Scientist: Our target is a predicted N-acyltransferase of the GNAT family, from Sharpea; the sequence may be only one domain of it. Target: MIKEIEYNQEVHDLVLEVFEACIAKDYSMAGQAYFKTVLEEYDYLNSHHVFYGLFEKDKLVGVIGYQDDVITFFYVRKDFQKKGYGRQLIAYVLKKMKGEYVYVDASPYALAIYEHLGFKKMEEMKTVDGIKTISMVYGGER
The starting binder is a nanobody, numbered sequentially along the chain shown: QVQLQESGGGLVQAGGSLRLSCAASGNSFYLVYLGWYRQAPGKEREFVAAIIVRGITDYADSVKGRFTISRDNAKNTVYLQMNSLKPEDTAVYYCASALGRYWGQGTQVTVSS
How does it sit?

Colleague: Its CDR1 does much of the work. The backbones of G26 and S28 hydrogen-bond to target Q67, F29 packs on target F35, V38 and F73, Y30 hydrogen-bonds to target D105, and V32 and Y33 pack on the target helices at V38, Y44 and Y34. In CDR2, V53 packs on target Y44 and R54 forms a salt bridge with target E41. In CDR3, A98 and L99 pack around target Y34, while R101 packs on target V128 and hydrogen-bonds to target T133, with the like charge of target K126 close by. All of this is modelled structure, and whether each substitution strengthens, weakens or preserves binding is likewise a computed judgement, not a measurement.

Scientist: Take the triple mutant Y30L/V32L/R101W, with two changes in CDR1 and one in CDR3. Does it bring about stronger binding than that of the running best?

Colleague: No, binding is predicted to weaken, so the running best stays as it is. Y30 gives up its hydrogen bond to target D105, and leucine has no polar group to replace it, which may contribute. The mutant has no reliable modelled pose, and the three substitutions can't be separated.

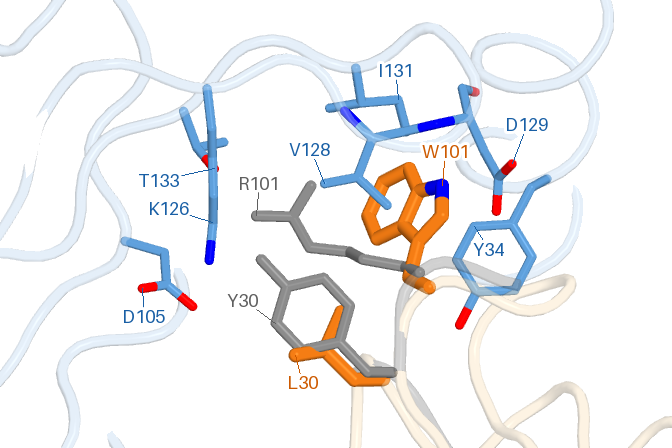
Y30L and R101W near target residues Y34, D105, K126, V128, D129, I131 and T133; old side chains gray, new ones orange, target residues blue. Here and below, any dashes link polar atoms that lie close in one sampled model; the discussion ignores those that don't recur across predictions.

Scientist: Were the binder to carry Y30S alone, how would it fare against the target relative to the running best?

Colleague: Likely worse, by the prediction, and Y30 is kept. Serine keeps a hydroxyl but loses the aromatic ring and much of the length, so it probably can't replace tyrosine's contact with target D105. The model doesn't settle where the serine goes.

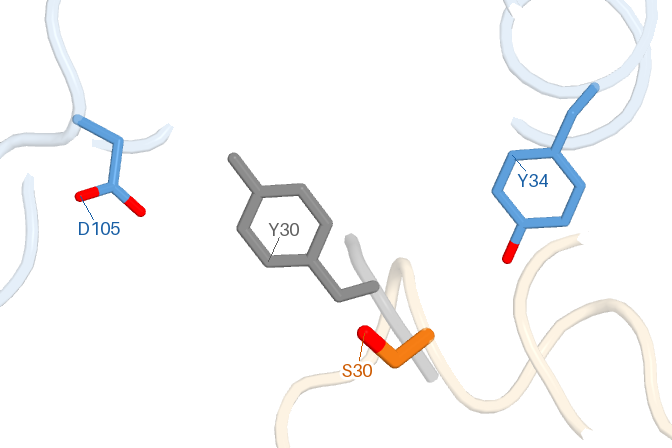
Y30S, with target residues Y34 and D105.

Scientist: Next door, L31 only grazes target Y34 and Y44. What happens to affinity for the target when L31D is introduced?

Colleague: Affinity is predicted to fall, and L31 stays. The substitution puts a negative charge where a greasy side chain sat near two aromatic residues, which is a plausible cause. With no trustworthy pose for the mutant, the contacts can't confirm it.

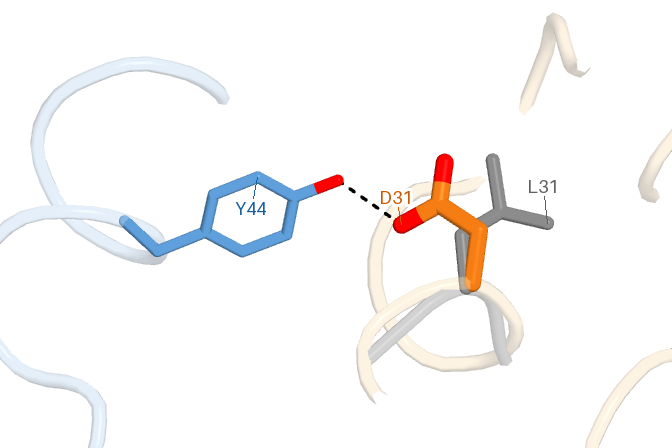
L31D, with target residue Y44.

Scientist: With G26R/S28A/R101P, is binding to the target tightened or loosened?

Colleague: Loosened, and by a large margin in the prediction; none of the three is kept. In the running best, the backbones of G26 and S28 both hydrogen-bond to target Q67, and the S28 side chain does too. Alanine can't make that side-chain bond, but the mutant's pose is unreliable and the blame can't be divided among the three.

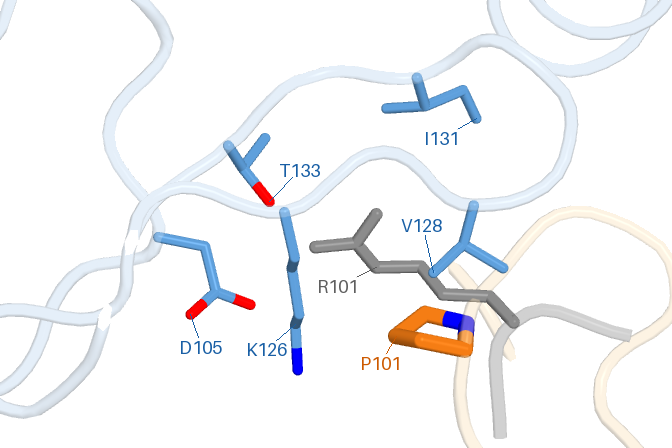
R101P laid onto the earlier design's pose, with target residues D105, K126, V128, I131 and T133.

Scientist: R54 in CDR2 holds that salt bridge with target E41. Does R54G make the binder–target association less stable?

Colleague: No, the association is predicted to become more stable, and R54G is carried forward. That is surprising, since the salt bridge disappears and G54 only brushes target E41. Elsewhere, V32 gains packing and a backbone hydrogen bond at target Y34, and N76 now packs on target Y44, while L99 loses its packing on Y34. Perhaps the small glycine allows a better overall fit, but the contacts explain this only in part.

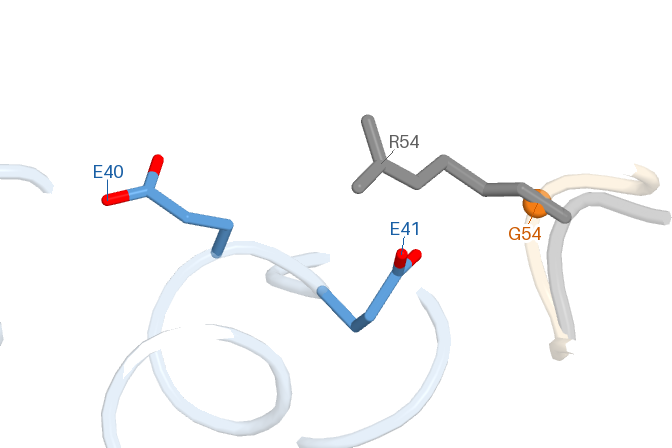
R54G, with target residues E40 and E41.

Scientist: One position earlier, V53 packs on target E41 and Y44. What's the binding outcome of V53M?

Colleague: A large reduction, according to the prediction, so valine stays. Methionine is also hydrophobic, so greasiness alone isn't the issue. Its longer side chain may not suit this spot, though no dependable pose shows what goes wrong.

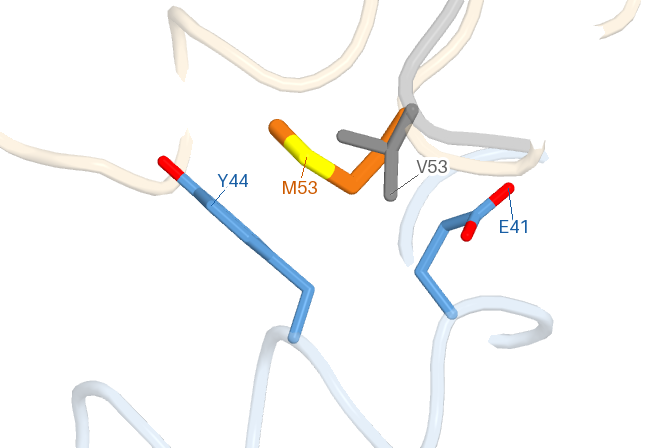
V53M, with target residues E41 and Y44.

Scientist: Does R101L, in CDR3, bring about stronger binding than that of the running best?

Colleague: No; predicted binding roughly matches it, and R101 stays. Leucine keeps the packing on target V128 but can't make arginine's hydrogen bond to target T133. The Y30 bond to target D105 also goes, while Q1 gains packing on target V70. These gains and losses may roughly cancel.

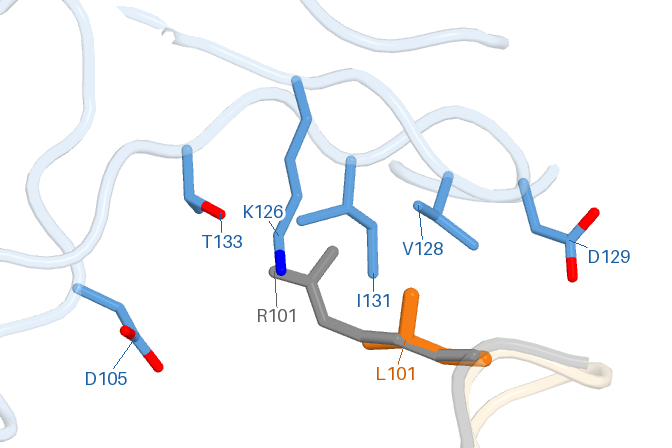
R101L, with target residues D105, K126, V128, D129, I131 and T133.

Scientist: F29 packs on target Y34, F35 and V38. Were the binder to carry F29V, how would it fare relative to the running best?

Colleague: Likely far worse, as predicted, and F29 stays for now. Valine is smaller, has no ring and offers no polar group in exchange, so it probably fills the site poorly. Its own pose is not modelled reliably.

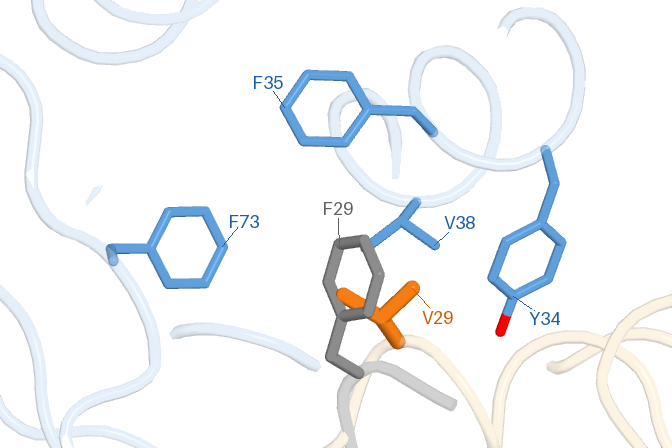
F29V laid onto the earlier design's pose, with target residues Y34, F35, V38 and F73.

Scientist: What happens to affinity for the target when A98R is introduced into CDR3, where A98 packs on target Y34?

Colleague: Affinity is predicted to rise, and A98R joins R54G in the running best. R98 still packs on target Y34 and adds a hydrogen bond to it, a likely benefit of a longer, polar side chain. Around it, F29 gains packing on target F73 and Y33 on target T37, though F29 gives up its contacts with Y34.

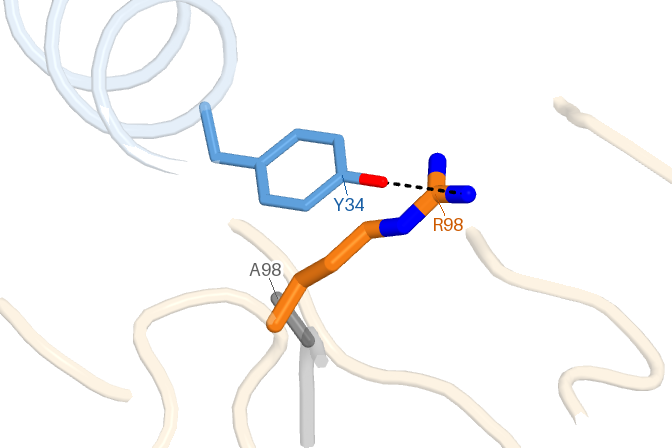
A98R, with target residue Y34.

Scientist: With F29N/Y33R/R101A, is binding to the target tightened or loosened?

Colleague: Tightened, the prediction says, and all three are carried forward. N29 still packs on target V38 and F73, and its side chain now hydrogen-bonds to target H49 and the backbone of target T72. R33 keeps packing on target Y34. A101 gives up R101's salt bridges with target D105 and E123, but its backbone hydrogen-bonds to target D129. The new polar contacts at N29 may help; still, the whole pose shifts, and no single substitution can take the credit.

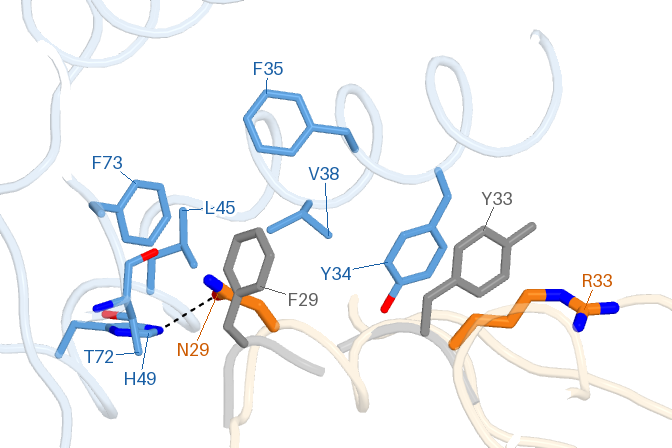
F29N and Y33R, with target residues Y34, F35, V38, L45, H49, T72 and F73.

Scientist: L99 now packs on target A30, Y34 and D129. Does L99V make the association less stable?

Colleague: Yes, much less stable in the prediction, so L99 stays. V99 keeps its contacts with target D129 but loses A30 and Y34, probably because valine is shorter. Nearby, R98 loses its packing on target I131 and A101 its backbone bond to target D129.

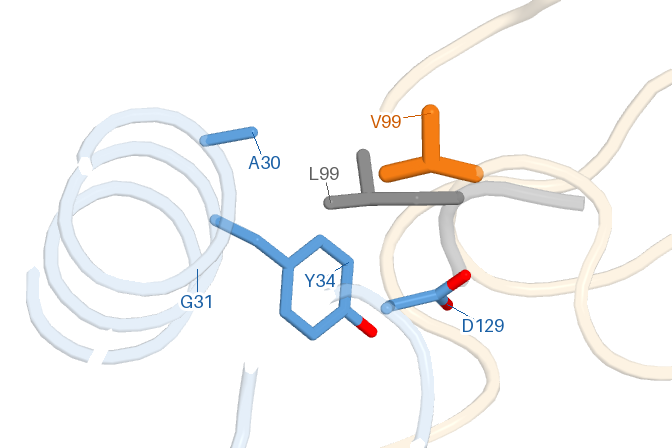
L99V, with target residues A30, G31, Y34 and D129.

Scientist: What's the binding outcome of S28L/N29S/Y102F?

Colleague: A large predicted reduction, and none is adopted. S28 hydrogen-bonds to target H49 and Q67 through its side chain, which leucine can't do; serine at 29 is shorter than asparagine; and Y102 had packed on target V128. Losing polar contacts in CDR1 may matter most, but the substitutions come together and their pose is uncertain.

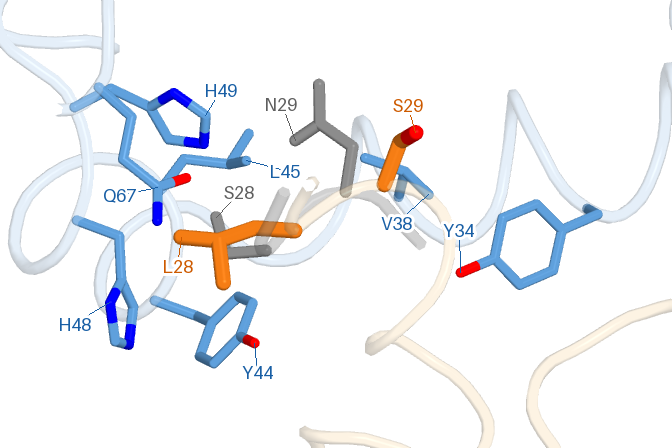
S28L and N29S laid onto the earlier design's pose, with target residues Y34, V38, Y44, L45, H48, H49 and Q67.

Scientist: Does N29Y alone bring about stronger binding than that of the running best?

Colleague: No, binding is predicted to weaken greatly, and N29 stays. Y29 packs on target V38, T72 and F73, yet every hydrogen bond N29 made is gone, including those to target H49 and T72. V32 also loses its contacts with target Y34. An aromatic ring apparently doesn't make up for the lost polar contacts.

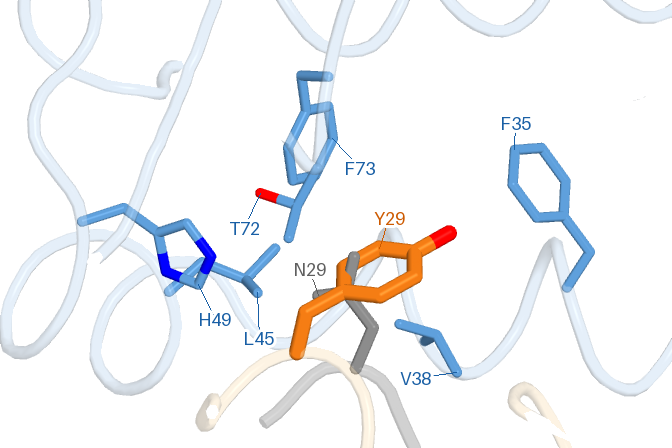
N29Y, with target residues F35, V38, L45, H49, T72 and F73.

Scientist: Were the binder to carry S28K, how would it fare?

Colleague: Likely far worse than the running best, on the computed ranking, so S28 stays. Serine is small and sits against target Y44 and H48 while hydrogen-bonding to H49 and Q67. Lysine is polar too, but its length and charge may not fit there. No firm pose is available to check.

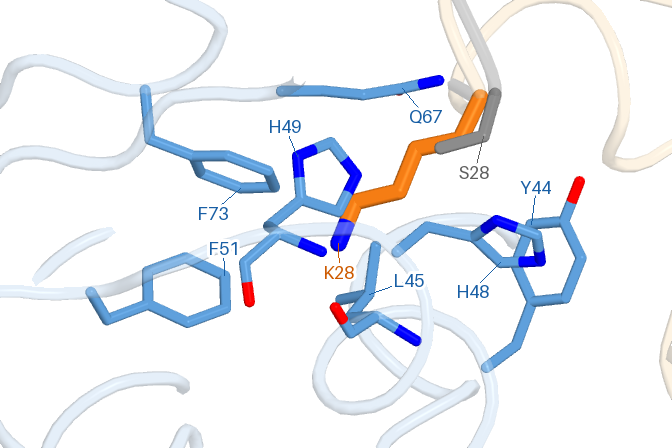
S28K laid onto the earlier design's pose, with target residues Y44, L45, H48, H49, F51, Q67 and F73.

Scientist: And what happens to affinity for the target when V53Y is introduced?

Colleague: Affinity is predicted to fall sharply, and V53 stays. Y53 still packs on target E41 and Y44, but its neighbours suffer: G54 loses a backbone hydrogen bond to E41, N73 its packing on Y44, and N76 its hydrogen bond to Y44. The larger side chain may be crowding them.

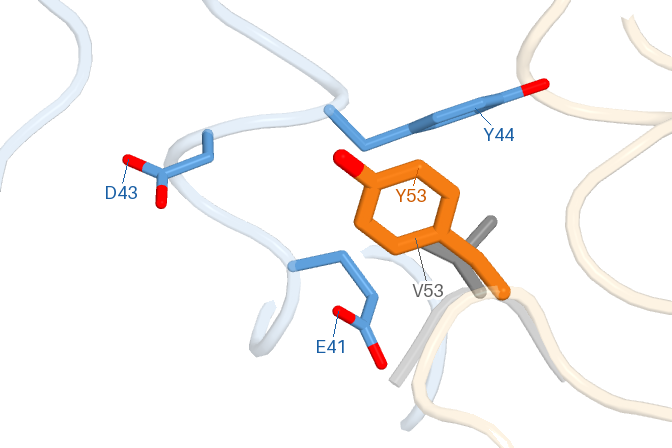
V53Y, with target residues E41, D43 and Y44.

Scientist: So which design comes out on top?

Colleague: The one carrying R54G/A98R/F29N/Y33R/R101A, predicted to bind far better than the start. R98 now also forms a salt bridge with target D129. The sequence: QVQLQESGGGLVQAGGSLRLSCAASGNSNYLVRLGWYRQAPGKEREFVAAIIVGGITDYADSVKGRFTISRDNAKNTVYLQMNSLKPEDTAVYYCASRLGAYWGQGTQVTVSS

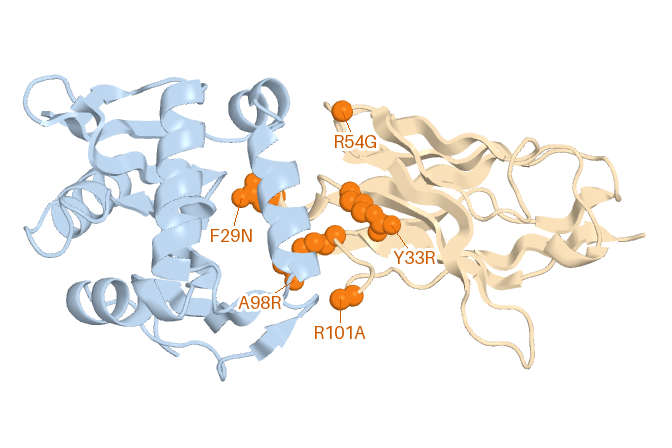
The whole final complex, target pale blue and binder pale orange, with the side chains that differ from the start as orange spheres.

Scientist: What does this target want from a binder, then?

Colleague: The predictions favor a CDR1 that is small and polar where it meets target H49, Q67 and T72: serine at 28, and asparagine at 29 in the final setting. Lysine at 28 and tyrosine at 29 both fare badly there. Tyrosine suits position 30, opposite target D105, and a negative charge at 31 is best avoided. In CDR2, they favor a compact valine at 53 against target Y44, since both larger replacements fail, and glycine rather than arginine at 54. In CDR3, they favor arginine at 98, near target Y34 and D129, and a full-length leucine at 99 to reach target A30 and Y34. Position 101 is less clear: leucine matches arginine, and alanine appears in the best design, but only alongside other substitutions. The same doubt covers R33. Above all, adding bulk or grease isn't enough if it costs the hydrogen bonds around it.